Side-chain requirements for a nanobody against a Cytophagales response regulatory domain

An exposed strand poses a mixed chemical problem for a binder. Its backbone groups need hydrogen-bond partners, while the nonpolar side chains around it are best shielded from water. The site studied here, on a response regulatory domain-containing protein from Cytophagales, combined such a strand with flanking helices bearing polar and charged residues.

The target sequence was: MSAKYQHILVVDDDKTFIYLNYKLLSKITGCKKILLKMSGVTALQYLEECDQAQDFPDLISMDWNMPLGNGNDFLEEYSKKFYQKYPGTKVVIISGVTSEIQSEHIKKYEFVIGFLPKPVNEQTLASVIL

The starting design, a 125-residue nanobody, was: QVQLVESGGGLVQTGGSLRLSCAASGRTFILRTMGWFRQAPGKEREFVSSINLRGGVTFYANSVKGRFTISRDNAKNTVYLQMNSLKAEDTAVYYCAAAKIAIGPVDLQSLYDYWGQGTQVTVSS

Folding the sequences together gives this model.
């Protein structure tokens, strides 16, 4: 199926990487609804709106190394607020620096399906989301 | 919960071949990454190879590229490592490893959720 994902959220505070991820995801998935947010705070706000509108993302691609809004960890807030209602939504973590500390945080969350280093490419991104 | 059981290890002469197998059992979820690590006496455990869920993306340590081939059979929940042109430096305990997530940093051992008990491979001259 060429449209496996119907609604994708990309979260990355780097304009260059966010547009690269957008173009790769669009090419790989054919998804017509890909939303871009440049912070964890605006991403969580968007997800609240999606919940209210009953049109919630199928996939979230997020950069690990972003400033948190009011200091909260995006994954912790996401897990608390949305995971139980939307257990089918998948999260992919992308990071410029990979470490043992990140792996401990990532392993906590069943909704995380992949962990990729920057830069991403078509082959490695497809290997995670398809 | 999940158990990984390696087989196929043994003693082989330099230039020889072995095929390792690792069967996964007891799982209730998808193992998106499966792979092999090895530990020689007195050394740290090191990455050898990994394969994604669909089998189309593989990774290899530089020391084994061209000699080792990883594959998986999802119907049998089994991953294989075909080891050709074996060298004395390949002597190690080989460990099967698996993760619920797709791992981009393939050598980051903390991302692997499950580990086998290991199988000994000895390469003699």

Residues were numbered sequentially along each chain, without an antibody numbering scheme. All structures and outcomes came from computational prediction, and none was measured in the laboratory.

In the starting model, binder A102 and G104 in CDR3 formed backbone hydrogen bonds with the target's I113 to F115 stretch. The later part of CDR3 lay against the target helix carrying E100, S103 and K107, and CDR2 met the region from target Q123 to L130. Each mutant was made from the running best, initially this design, and compared with it.

The first mutant carried S110D in CDR3, where the serine had hydrogen-bonded to target E100 and S103 and, through its backbone, to K107. It came out behind in the prediction. The aspartate kept the backbone bond but lost the others and lay against E100, so repulsion between like charges probably added to the cost.

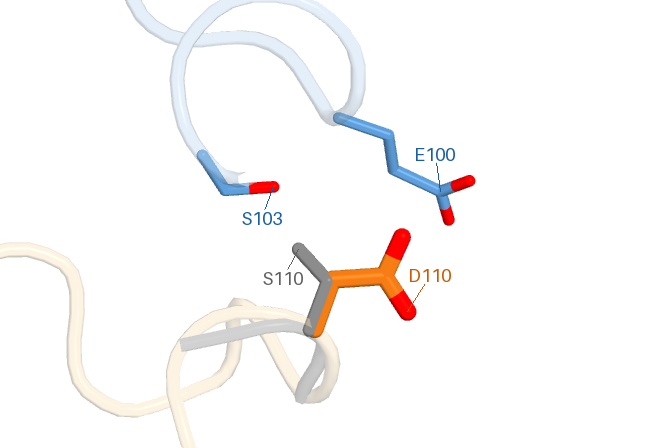
S110D beside target E100 and S103, with the old side chain in gray, the new one in orange and target residues in blue. Here and below, any dashes link polar atoms that lie close in one sampled model; some don't hold up in repeat predictions, and the text doesn't count them.

L111I altered a CDR3 leucine that had rested against target S103 and F115. The result was a large predicted loss. The mutant could not be placed on the target with confidence, so its contacts were unknown, but moving the branch point toward the backbone may have spoiled a close fit.

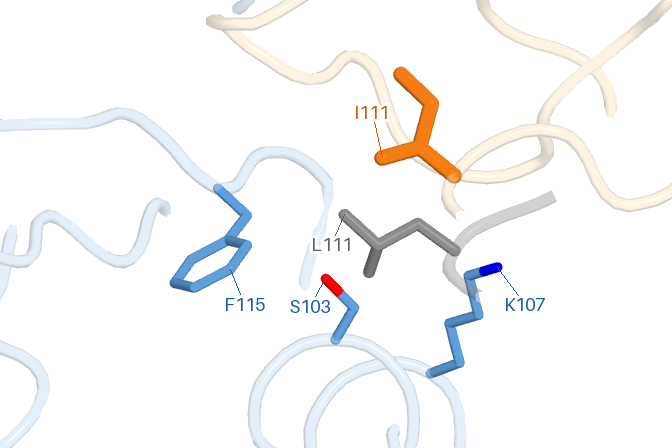
L111I with target S103, K107 and F115.

In CDR2, R54Y replaced an arginine that had lain against target L130. The prediction was essentially unchanged, and the substitution was not retained. Tyrosine only grazed L130, while binder N52 gained a hydrogen bond to target S127. The positive charge thus appeared dispensable.

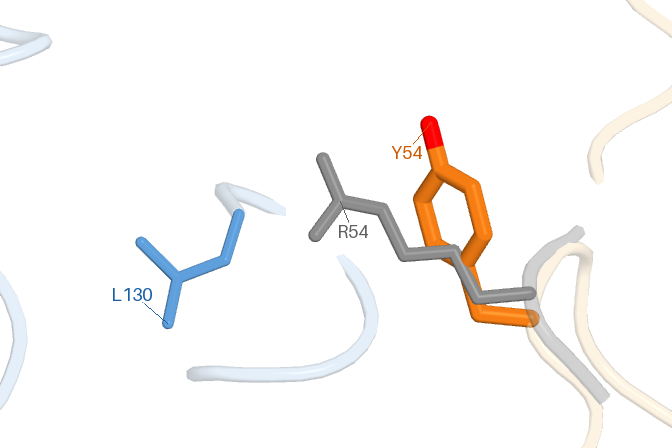
R54Y next to target L130.

The CDR3 substitution I101H removed an isoleucine in contact with target I113. This mutant fell far behind in the prediction. No reliable binding arrangement emerged, and a flat, polar imidazole was plausibly a poor partner for an aliphatic patch.

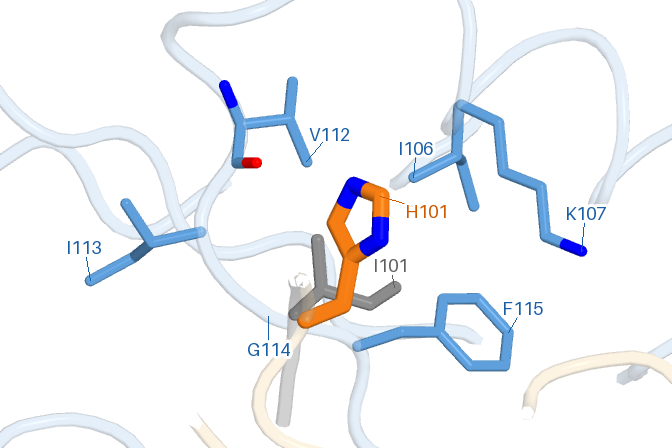
I101H among target I106, K107 and V112 to F115.

G104A added a methyl group to the CDR3 glycine whose backbone had bonded to that of target F115. A large predicted loss followed. The model settled on no trustworthy complex. Glycine may have been needed for close approach to the strand, or for a backbone conformation that other residues adopt poorly.

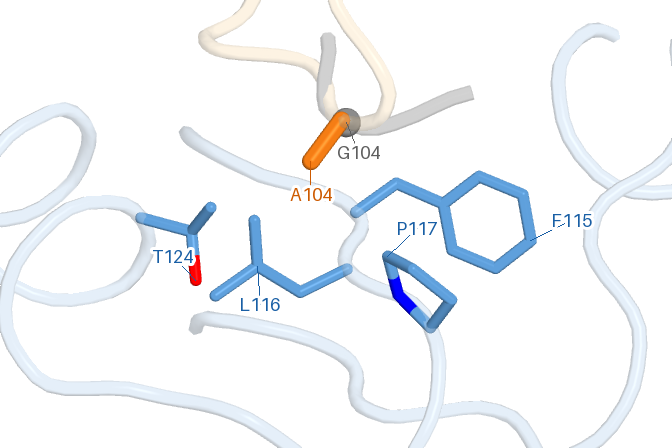
G104A with target F115, L116, P117 and T124.

With L111R, the leucine against target S103 and F115 gave way to a long, charged side chain. The mutant came out far behind in the prediction, and its position on the target was uncertain. Arginine is costly to remove from water and was probably ill suited to a place beside the F115 ring.

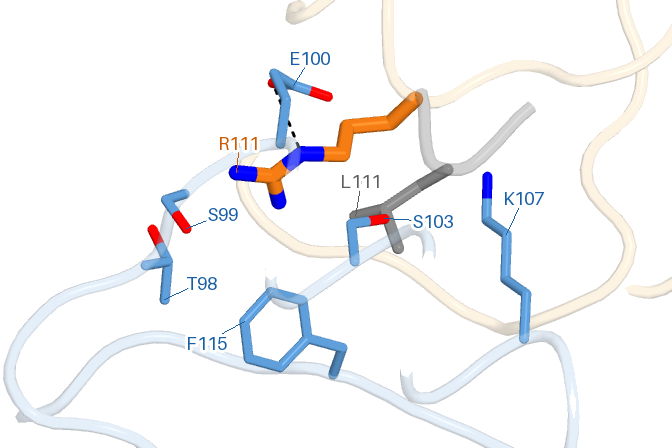
L111R with target residues including S103, K107 and F115.

G104S placed a small polar side chain on the glycine paired with target F115. The predicted loss was large. Serine preserved the backbone bond and touched target L116, and binder F59 gained contact with target Q123 and S127, as did binder I101 with target K107. However, binder P105 left target T98 and F115, and binder S110 lost its bond to E100. Together with the alanine result, this suggested that even a small side chain here disturbed the seating of CDR3.

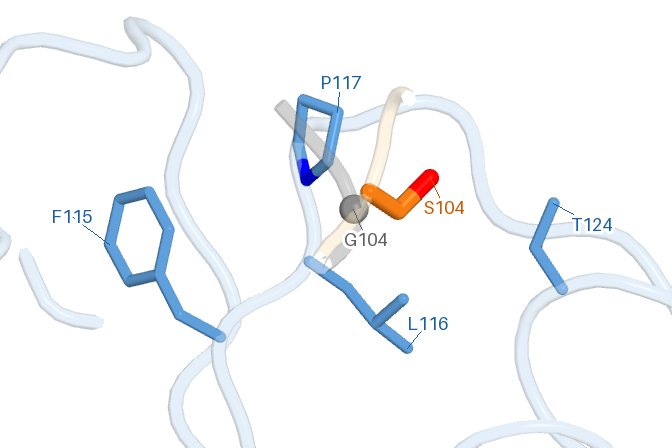
G104S with target F115, L116, P117 and T124.

R54S shortened the CDR2 arginine that had contacted target L130, and it came out behind in the prediction. Serine scarcely reached L130, but the same had been true of the tolerated tyrosine, so the contacts did not explain the difference.

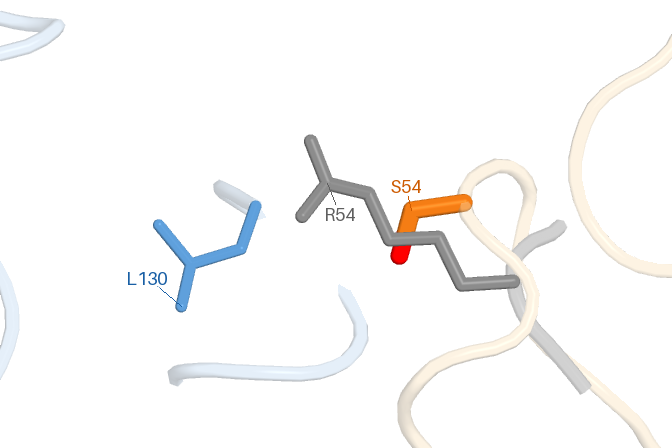
R54S next to target L130.

L111N exchanged the leucine on target S103 and F115 for an amide of similar shape. It gave a large predicted loss, with no dependable model of the complex. Taken with isoleucine and arginine, it implied that the position depended on both the nonpolar character and the particular shape of leucine.

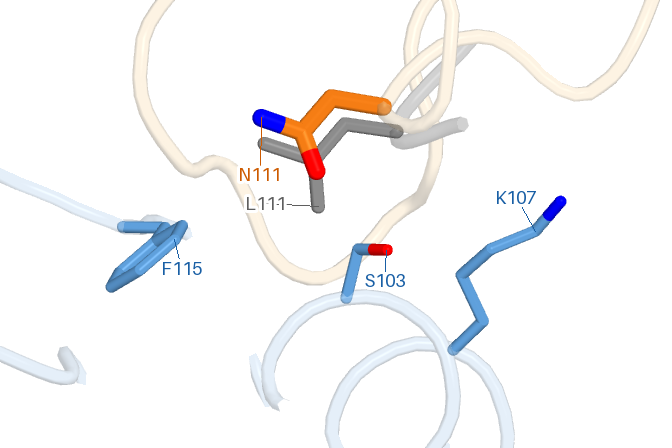
L111N, laid onto the earlier design's pose, with target S103, K107 and F115.

S110Q put a longer, neutral side chain in place of the serine bonded to target E100, S103 and K107. The prediction placed it far behind. Only the backbone bond to K107 survived. Glutamine can form hydrogen bonds, but its amide probably extended too far to reproduce those of the short hydroxyl.

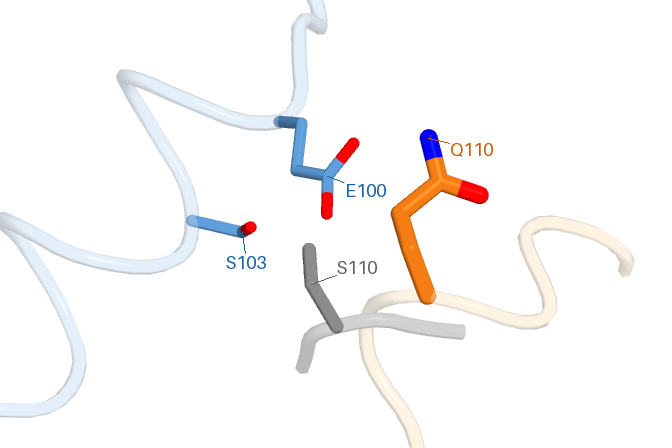
S110Q beside target E100 and S103.

S110H introduced a ring at the same serine, the partner of target E100, S103 and K107. This too produced a large predicted loss. Histidine kept only the backbone bond to K107. Binder L111 and D113 gained contacts with that lysine, while binder P105 left target T98. All the replacements at 110 had lost the bonds to E100 and S103, which pointed to a need for a compact hydroxyl.

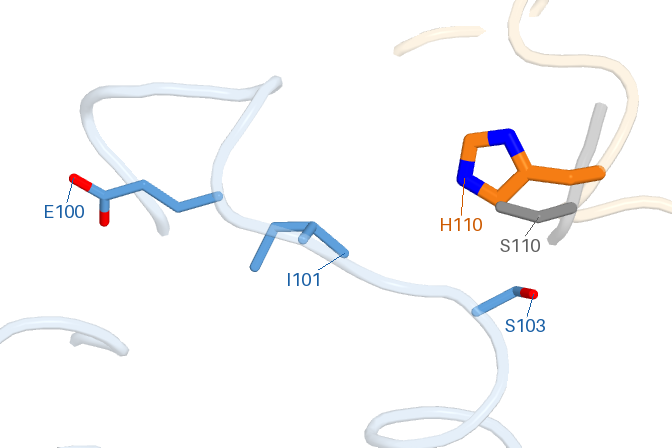
S110H with target E100, I101 and S103.

K100R changed a CDR3 lysine that had made no persistent contact with the target. It came out ahead in the prediction and became the running best. Arginine hydrogen-bonded to the backbone of target K107, Y109 and V112, and binder N52 gained a bond to target S127. Since the charge was unchanged, the likely advantage was the guanidinium group, whose spread of donors suits exposed carbonyls at the end of a helix.

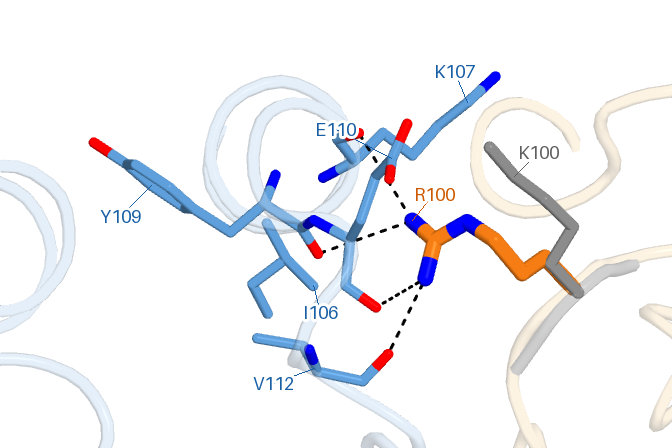
K100R with target I106, K107, Y109, E110 and V112.

R100N then replaced the arginine bonded to the backbone of target K107, Y109 and V112. The outcome was a predicted loss. Asparagine, presumably too short, found no lasting partner. Elsewhere, binder R32 moved from target I113 to the V128 backbone, and binder N52 switched to the backbone of target S127. Binder P105 left target T98, and binder R54 approached the like charge of target K4. The arginine was kept.

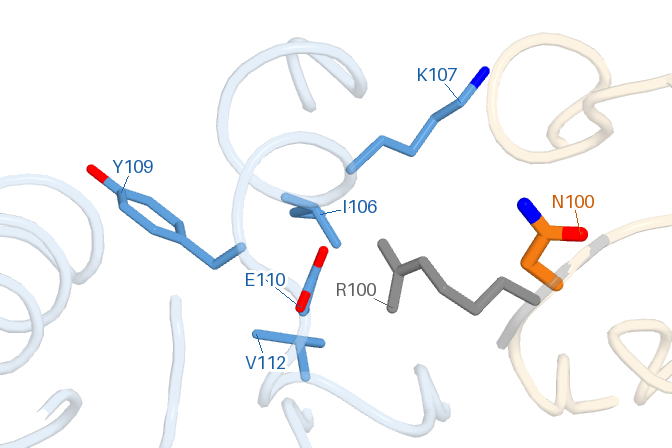
R100N with target I106, K107, Y109, E110 and V112.

P105F substituted an aromatic residue for the CDR3 proline that had sat on target T98 and F115. A predicted gain made this mutant, which also carried R100, the running best. Phenylalanine kept those contacts and extended to target S95, L116 and P117, probably covering surface that proline had left open. Binder L108 shifted from target S99 and E100 to F115, while binder S110 gained a bond to the E100 backbone and contact with target E104.

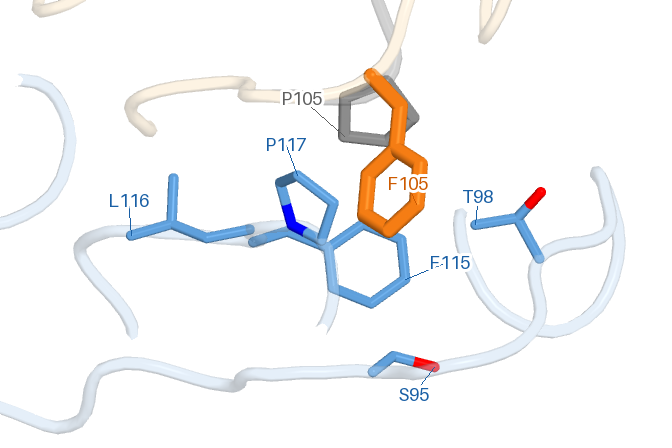
P105F with target S95, T98, F115, L116 and P117.

I103V trimmed a CDR3 isoleucine that had only brushed target F115 and L116. The mutant came out behind in the prediction. Valine retained just a marginal contact with F115. So small a change at the interface explained little, although the isoleucine may have helped to support the loop itself.

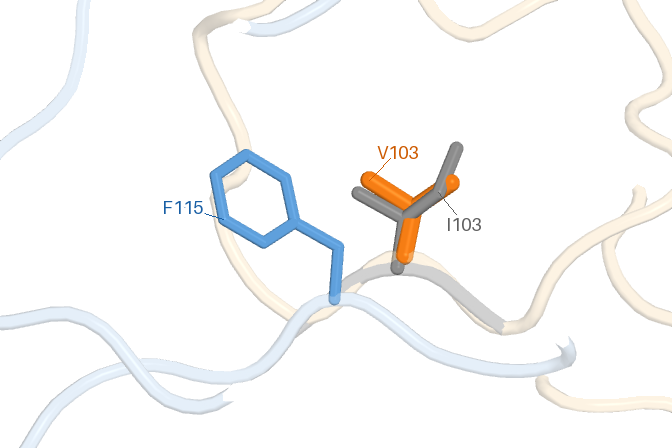
I103V near target F115.

F105L replaced the ring spanning target S95, T98 and F115 to P117 with a branched aliphatic group. The predicted loss was large. Leucine made only glancing contact with P117, so hydrophobicity alone was apparently insufficient. The broad phenyl ring seemed to fit this surface best, while the earlier proline may have held its smaller contact through rigidity.

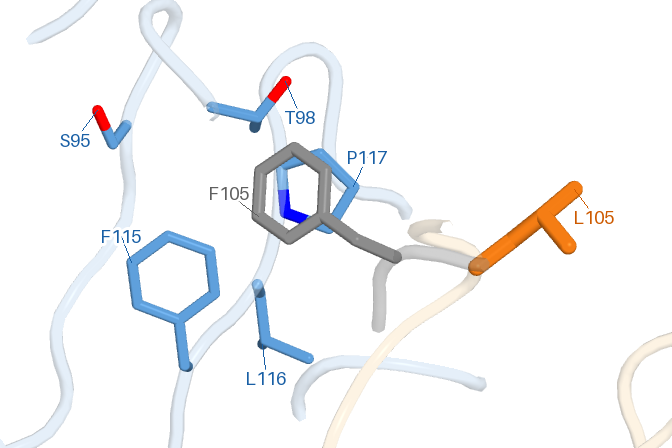
F105L with target S95, T98, F115, L116 and P117.

In CDR2, N52F removed an asparagine that had hydrogen-bonded to target S127. It came out ahead in the prediction and joined R100 and F105 in the running best. Phenylalanine lay against target L116, T124 and V128, where the strand meets the last helix. Covering this largely nonpolar patch probably outweighed the loss of the hydrogen bond and of a salt bridge between binder D113 and target K107.

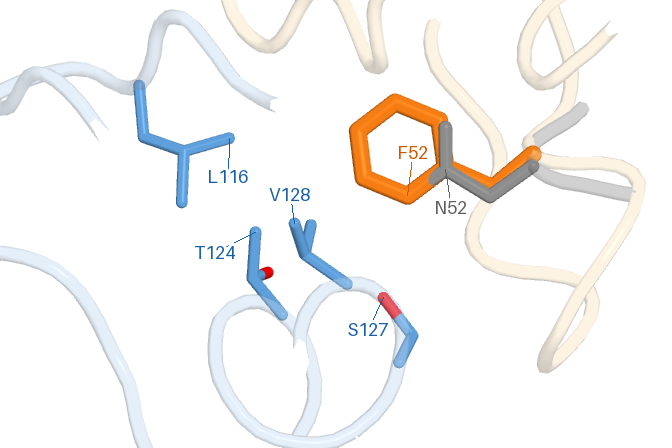
N52F with target L116, T124, S127 and V128.

F52L reduced the side chain that had covered target L116, T124 and V128. The mutant drew level in the prediction, and phenylalanine was retained. Leucine only skimmed T124, S127 and V128, but the salt bridge from binder D113 to target K107 returned and may have compensated. An aromatic ring therefore did not appear essential here.

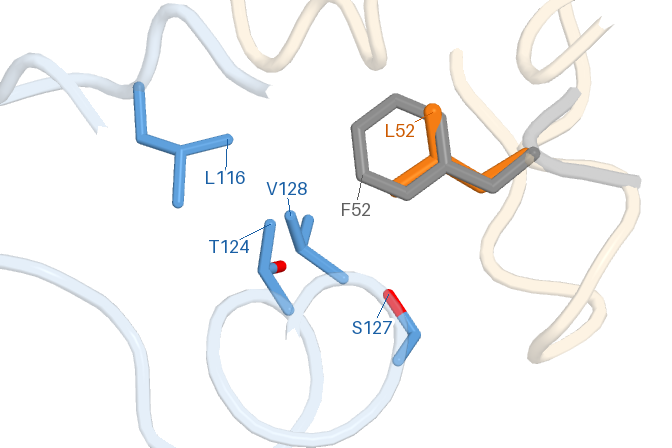
F52L with target L116, T124, S127 and V128.

The best design overall combined K100R, P105F and N52F. It came out far ahead of the starting design in the prediction, with a confidently modelled interface.

Its sequence was: QVQLVESGGGLVQTGGSLRLSCAASGRTFILRTMGWFRQAPGKEREFVSSIFLRGGVTFYANSVKGRFTISRDNAKNTVYLQMNSLKAEDTAVYYCAAARIAIGFVDLQSLYDYWGQGTQVTVSS

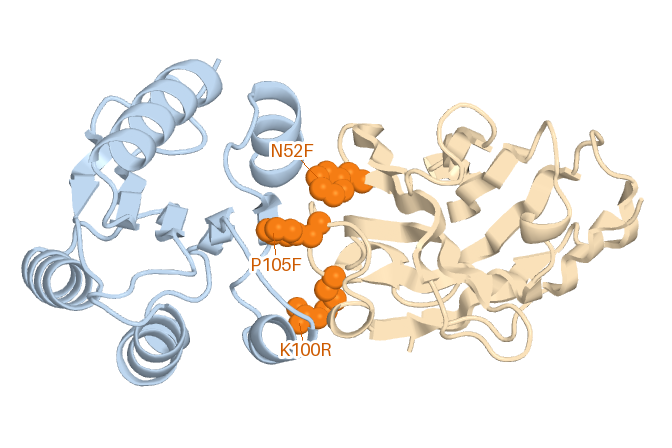
The final complex, with the target in pale blue, the binder in pale orange and side chains that differ from the start as orange spheres.

Overall, the predictions favored a binder whose CDR3 paired with the backbone of target I113 and F115 through A102 and G104, with closely fitted nonpolar residues around that pairing. These were isoleucine at binder 101 against target I106 and V112 to G114, phenylalanine at 105 across target S95, T98 and F115 to P117, and leucine at 111 against target S103 and F115. Isoleucine was also preferred to valine at 103. In CDR2, position 52 suited a hydrophobic residue, either phenylalanine or leucine, near target T124 and V128.

On the polar side of the site, the predictions favored serine at binder 110 beside target E100, and arginine at 100, which in the final model still bonded to the backbone of target K107. They argued against adding a side chain at 104, placing acidic or larger residues at 110, putting polar residues at 101 or 111, and shrinking 54 to serine. Even nonpolar exchanges were disfavored at 105 and 111 when leucine replaced the ring or isoleucine replaced the leucine, suggesting that shape mattered as much as hydrophobicity around target F115.